User: A phenylalanine sits on a helix of this bacterial PIN domain-containing protein, flanked by two lysines. I have a nanobody designed against that patch.

Target: MKLVLDTNVLIAAFIAKGMCSKVVEHCLIVHSPITSDFILNELHEKLTVKFKYSLEDAGEVINLLRSRMQVVIPIPLNAPVCRDSDDDMILATAIAGEAVCIITGDKDLLILKMFESIQIIDPKEFAASEEMLK

Starting nanobody: QVQLVESGGGLVQAGGSLRLSCAASGFTFSIAAMHWYRQAPGKEREWVAAIIVGNGYTHYADSVKGRFTISRDNAKNTVYLQMNSLKPEDTAVYYCNVYAWEDGGGLEDYWGQGTQVTVSA

Co-folded model of the target and the binder:
């Protein structure tokens, strides 16, 4: 299925082995992940500023994801939905890519549960629904 | 409730040493990275040092390399900044910053109140 992986899930997947790294790997093999330059630029910033990746190492991560995901141009929402406008860009990415699911750890997105038939689910709940925890 | 408590600041002569501590408490989630920043009067806040929890790697601003050492105590959720060969230019308020996972997978910044370091000539 077409799905969006939020920036916080992608960060977790690259900084440590764990739930998010397994979820991202599963989605790259089994599903059709959607992303945007908004998400990829946010990921690059967090890896370099917060985790002190070199520009080369962060660039390699971004290039890998570009090669494995469909990159879309977000379609602006008609009106603000989330408290943070950056979260609205995640919704806009999902709409532009015709995603059916957003996987996120962001509580402001998770509180919506669903947006225009797009399911919003945390990585642990998603892994359980895919029987990855058994 | 998450709390960050810095300590170890004070007045020291040039060439002296101080050890700053930042105790992190109230976490129900894991810490991803710990940083020290500083802000001198009339200047913008600047990054000083980082320790990445997942790989243990440390990083330093050029102005402090070889003089400052960041470390952490895994058992106490405490980060330290050992400051040696102090210069008057190191005079600033030092801030602890913790970048941590919340329940549900989000990453958030947490900041301490700061501790004053004053280096006299």
């Amino acid at each position: 299925m077409k799905l969006v992986l939020d920036t916080n899930v992608l960060i977790a997947a690259f900084i440590a082995k764990g739930m998010c790294s397994k979820v991202v790997e599963h989605c790259l093999i089994v599903h059709s992940p959607i992303t945007s330059d908004f998400i990829l630029n946010e990921l690059h910033e967090k890896l370099t500023v917060k985790f002190k990746y070199s520009l080369e190492d962060a660039g390699e991560v971004i290039n890998l994801l570009r090669s494995r995901m469909q990159v879309v141009i977000p379609i602006p929402l008609n009106a603000p939905v989330c408290r943070d406008s950056d979260d609205d860009m995640i919704l806009a990415t999902a709409i532009a890519g015709e995603a059916v699911c957003i996987i996120t750890g962001d509580k402001d997105l998770l509180i919506l549960k669903m947006f225009e038939s797009i399911q919003i689910i945390d990585p642990k709940e998603f892994a359980a629904s895919e029987e990855m925890l058994k | 409730q998450v709390q960050l408590v810095e300590s170890g600041g004070g007045l020291v002569q040039a060439g002296g040493s101080l050890r700053l501590s930042c105790a992190a408490s109230g976490f129900t989630f894991s810490i991803a990275a710990m940083h020290w920043y500083r802000q001198a009067p009339g200047k913008e806040r600047e990054w000083v040092a980082a320790i990445i929890v997942g790989n243990g790697y440390t990083h330093y601003a050029d102005s402090v390399k070889g003089r400052f050492t960041i470390s952490r105590d895994n058992a106490k959720n405490t980060v330290y900044l050992q400051m040696n060969s102090l210069k008057p230019e190191d005079t600033a308020v030092y801030y602890c910053n913790v970048y941590a996972w919340e329940d549900g997978g989000g990453l958030e910044d947490y900041w301490g109140q700061g501790t004053q370091v004053t280096v006299s000539a």

How do they meet?

Expert: Every structure and outcome here is predicted, and none comes from measurement. Numbering runs sequentially along each chain, without an antibody scheme. The phenylalanine is the target's F51, surrounded by the binder's A32, A33, I52 and Y99. The binder's H35 hydrogen-bonds to the backbone of target K50, while its W101 rests on target A12 and I15. This design is the first baseline.

User: How does A32E/D103G/L107T fare against it?

Expert: It is predicted to fare far worse, with no reliable pose. In the baseline, binder A32 and L107 lie against target F51 and I11. A charge and a small polar group may suit those greasy partners poorly, though the swaps cannot be judged separately.

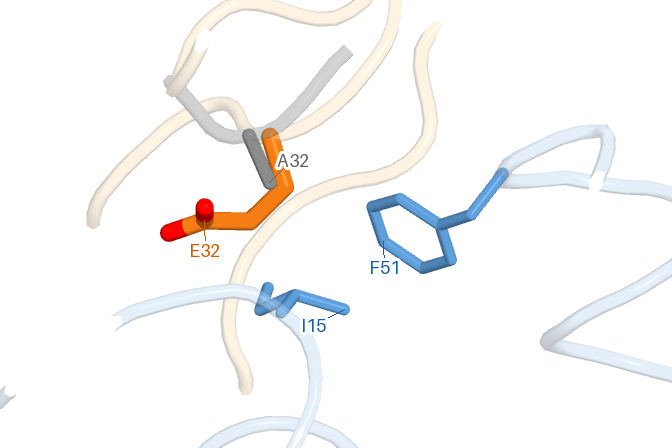
A32E beside target I15 and F51, with the old side chain gray, the new one orange and target residues blue. These views use one predicted model apiece and draw its polar contacts as dashes; the text counts only contacts that most of the models share.

User: Say what A32L/G106P does to the interaction.

Expert: Nothing notable; the modelled interaction holds. Leucine keeps alanine's contact with target F51. In CDR3, proline gives up glycine's backbone hydrogen bond to target G105 and only grazes that region. The baseline stays.

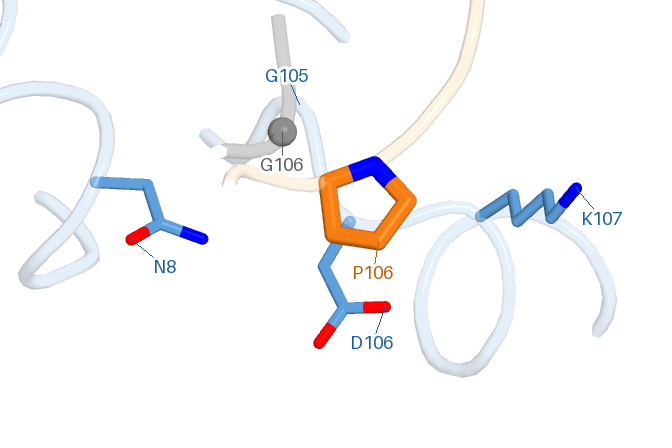
G106P with target N8, G105, D106 and K107.

User: Is binding impaired by S30R/G104D/G106P?

Expert: Not at all; predicted binding is enhanced, and this becomes the baseline. Binder R30 and P106 make no lasting contact, and D104 only brushes target K107, a complementary charge. The pose shifts, however: binder I52 gains target I15 and Y53, binder H35 moves its packing from target K50 to K52, and binder L107 leaves target I11. The new seating may explain the gain, but no single swap can claim it.

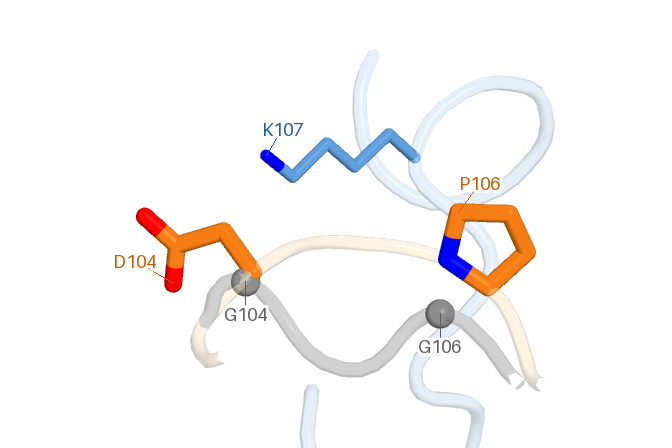
G104D/G106P near target K107, with the old binder laid onto the new pose.

User: How does A32L/G54S compare with this baseline?

Expert: It fares worse in the prediction and is dropped. Leucine reaches target I15 as well as F51, while serine, like the CDR2 glycine it replaces, hardly meets I15. The binder shifts, and its I52 loses target I15 and Y53, which may outweigh the local gain.

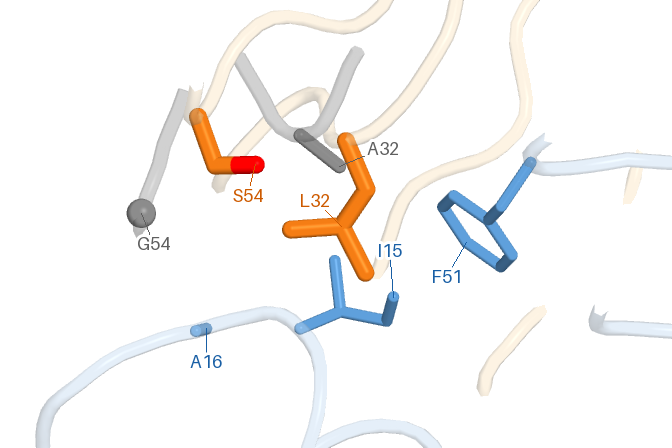
A32L/G54S with target I15, A16 and F51.

User: What does Y57P/L107M/D109N do?

Expert: It is expected to loosen the interaction greatly, and no dependable pose emerges. Binder Y57 lies against target Y53 and D57 and hydrogen-bonds to target D57 and the S54 backbone; proline has neither its reach nor its donors. The other swaps alter binder L107, now on target F51, and D109, which only skims target K50, so the cause remains open.

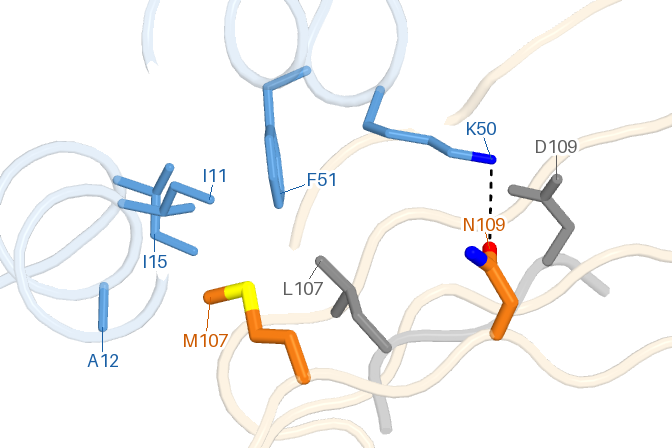
L107M/D109N with target I11, A12, I15, K50 and F51.

User: Is binding impaired by A50Y/H59Y?

Expert: Yes, severely in the prediction, leaving no credible pose. Binder A50 sits against target K52, and binder H59 hydrogen-bonds to that lysine's backbone and touches target S54. Two tyrosines probably crowd this stretch of loop.

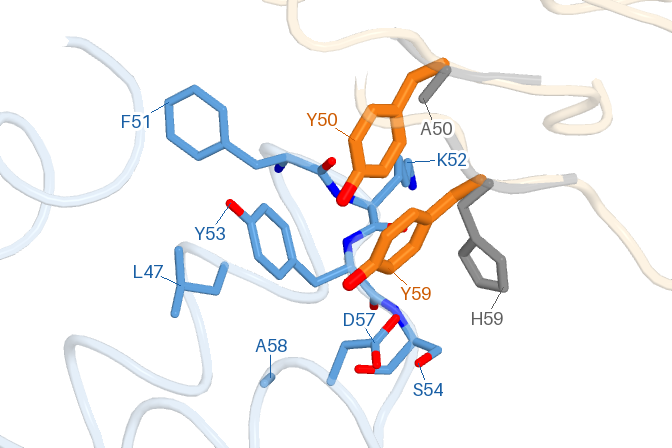
A50Y/H59Y laid onto the baseline pose, near target F51, K52, Y53 and S54.

User: How does I52V/Y57N fare?

Expert: Worse, by prediction, so the baseline stands. Both CDR2 side chains shrink. Valine keeps target F51 but lacks isoleucine's contacts with I15 and Y53, and asparagine holds none of tyrosine's partners. As the pose shifts, binder N55 also loses its hydrogen bonds to target Y53 and the F14 backbone. This loop seems to need its reach.

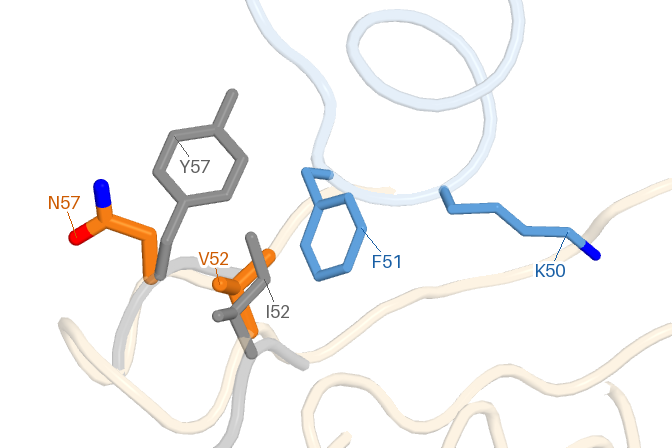
I52V/Y57N with target K50 and F51, the old binder laid onto the new pose.

User: Say what Y99H/D103G does.

Expert: It loosens the modelled interaction drastically, and the pose becomes uncertain. Binder Y99 lies against target K50 and F51, while D103 has no stable partner. Histidine may fit poorly, or glycine may make CDR3 too flexible; the contacts cannot decide.

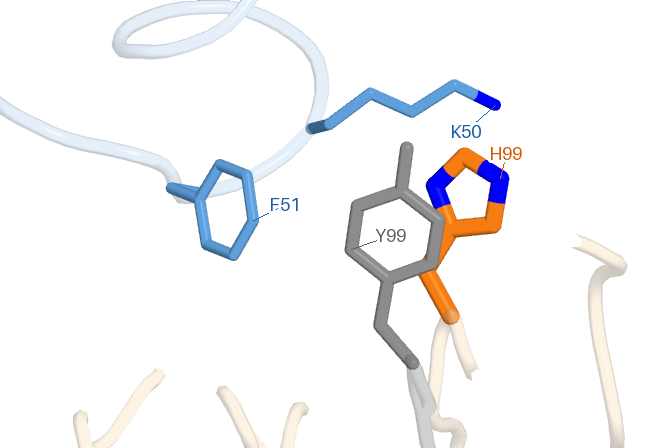
Y99H laid onto the baseline pose beside target K50 and F51.

User: Is binding impaired by N55L/Y57L?

Expert: Yes, predicted binding is greatly impaired, with no trustworthy pose. Leucine side chains cannot make the hydrogen bonds that link binder N55 to target F14 and Y53, or binder Y57 to target S54 and D57. This edge of the site appears to need polar partners.

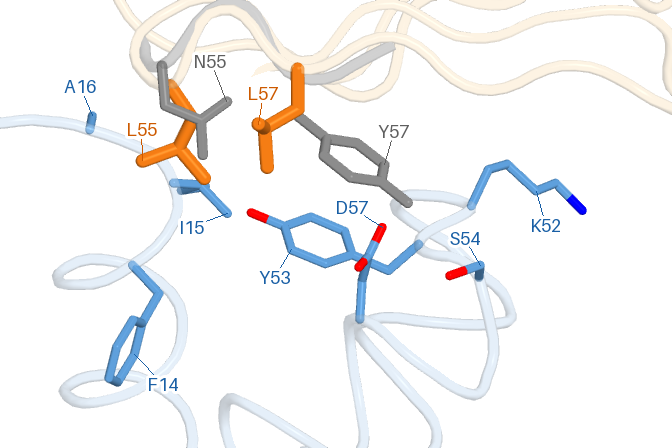
N55L/Y57L laid onto the baseline pose, near target F14, Y53, S54 and D57.

User: How does A50S/G54R/Y57A compare?

Expert: It is predicted to fare worse and is set aside. Serine has less contact with target K52 than alanine, arginine merely brushes target I15, and the new alanine loses all of tyrosine's contacts. The pose moves, again parting binder I52 from target I15 and Y53. Losing the tyrosine plausibly contributes.

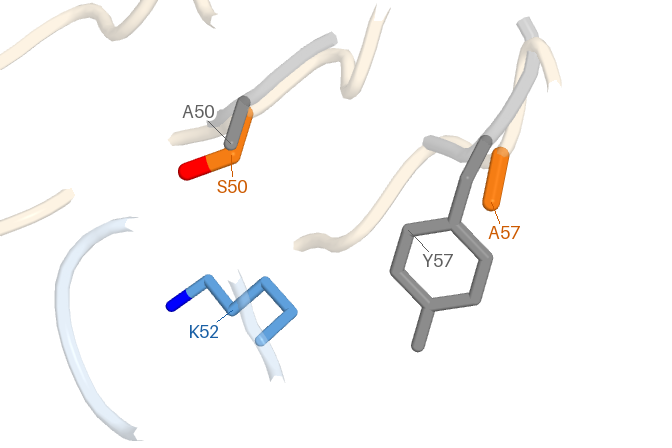
A50S/Y57A with target K52, the old binder laid onto the new pose.

User: What does H35W/I52F do?

Expert: It sharply loosens the predicted interaction, and no convincing pose remains. Binder H35 bonds to the target's K50 backbone and touches K52, while binder I52 fits among target I15, F51 and Y53. Larger rings may overfill these central positions.

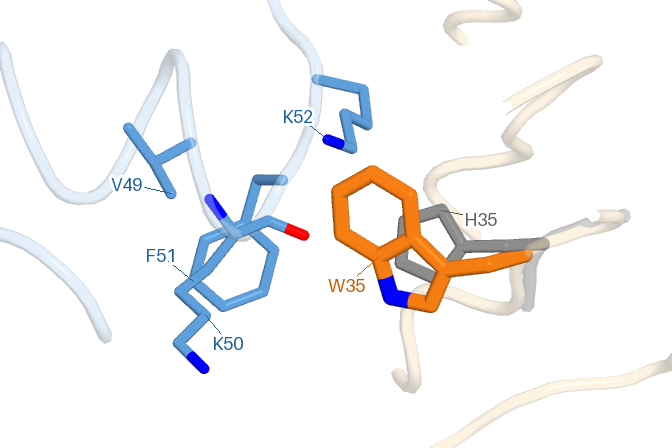
H35W laid onto the baseline pose beside target V49, K50, F51 and K52.

User: Is binding impaired by A32V/Y99E?

Expert: No, it is predicted to improve, and both swaps enter the baseline. Valine touches target I15 as well as the F51 that alanine reaches, extending the hydrophobic contact. Glutamate gives up tyrosine's packing on target K50 and F51 and only grazes K50. Its charge may suit that lysine, but no salt bridge appears, and either swap could supply the gain.

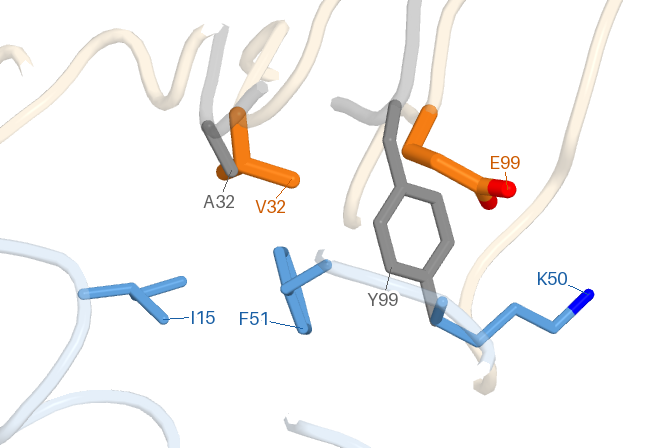
A32V/Y99E with target I15, K50 and F51.

User: How does V32L/G54S/E99I fare against that?

Expert: Far worse, as modelled. Leucine keeps valine's partners, serine barely reaches target I15, and isoleucine restores packing on target K50 and F51. Yet the pose shifts and binder I52 loses target I15 and Y53, as in the earlier round pairing leucine with serine. More packing at one position need not improve the whole.

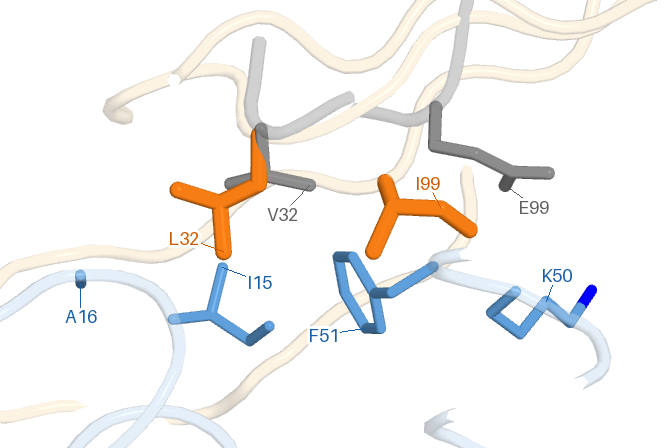
V32L/E99I with target I15, A16, K50 and F51.

User: Say what F29Q/G54S/E99I does.

Expert: It loosens the computed interaction, so the baseline stays. Binder position 29 has no lasting contact either way. Serine now hydrogen-bonds to the target's I15 backbone and touches A16 and K17, which glycine only skims, and isoleucine again meets target K50 and F51. However, binder N55 loses target F14 and I15, and binder W101 loses target N8. The milder setback hints that leucine adds to the previous round's harm, though F29Q clouds the comparison.

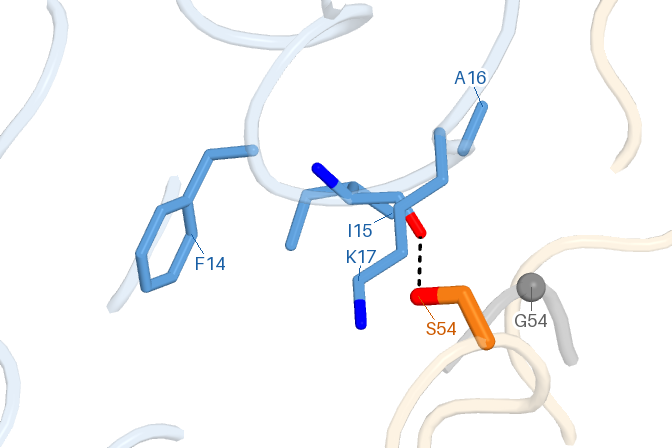
G54S with target F14, I15, A16 and K17.

User: Is binding impaired by V32A/E99H/D104R?

Expert: Yes, heavily in the prediction, with no settled pose. In this baseline binder D104 forms a salt bridge with target K107, which arginine would probably repel. Alanine also shortens the binder's reach toward target I15, and histidine removes the negative charge near target K50. Any of these could contribute.

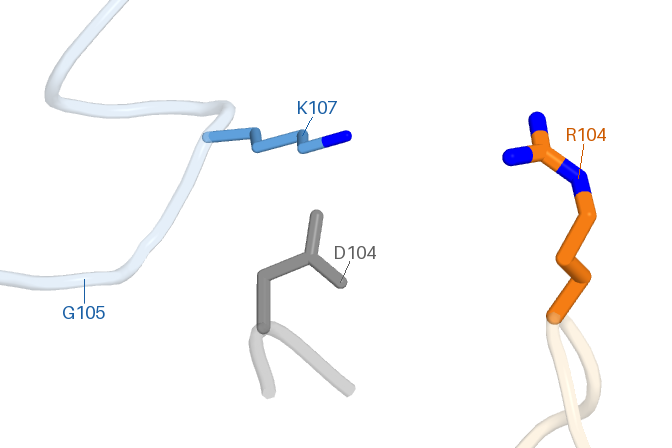
D104R laid onto the baseline pose near target G105 and K107.

User: Which design comes out best overall?

Expert: The one carrying S30R/A32V/Y99E/G104D/G106P. It is predicted to be far better than the start, with moderate confidence in its interface.

Final nanobody: QVQLVESGGGLVQAGGSLRLSCAASGFTFRIVAMHWYRQAPGKEREWVAAIIVGNGYTHYADSVKGRFTISRDNAKNTVYLQMNSLKPEDTAVYYCNVEAWEDDGPLEDYWGQGTQVTVSA

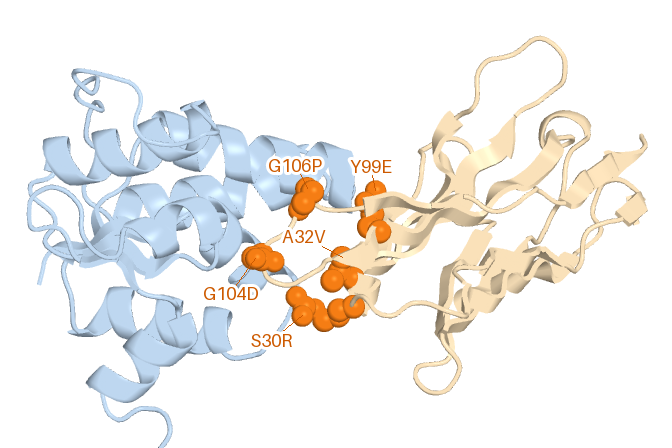
The final complex, with the target pale blue, the binder pale orange and side chains that differ from the start as orange spheres.

User: What does this target want from a binder?

Expert: The predictions favor snug hydrophobic cover for target F51 and I15, supplied by the binder's V32, A33, I52 and L107, with its W101 spanning target N8, I11, A12 and I15. Around that core they favor hydrogen bonds: binder H35 and H59 to the target's K50 and K52 backbones, binder N55 to target F14 and Y53, and binder Y57 to target S54 and D57. A small binder residue at 50 suits target K52, and an acid at 104 suits target K107. Glutamate at 99 belongs to the best design, though its role is unclear.

They disfavor variants with bulky rings at binder positions 35, 50, 52 and 59, replacements for N55 or Y57, serine or arginine at 54, histidine or isoleucine at 99, glutamate at 32, or a positive charge at 104. Every round combines swaps, so these preferences are inferences about each position.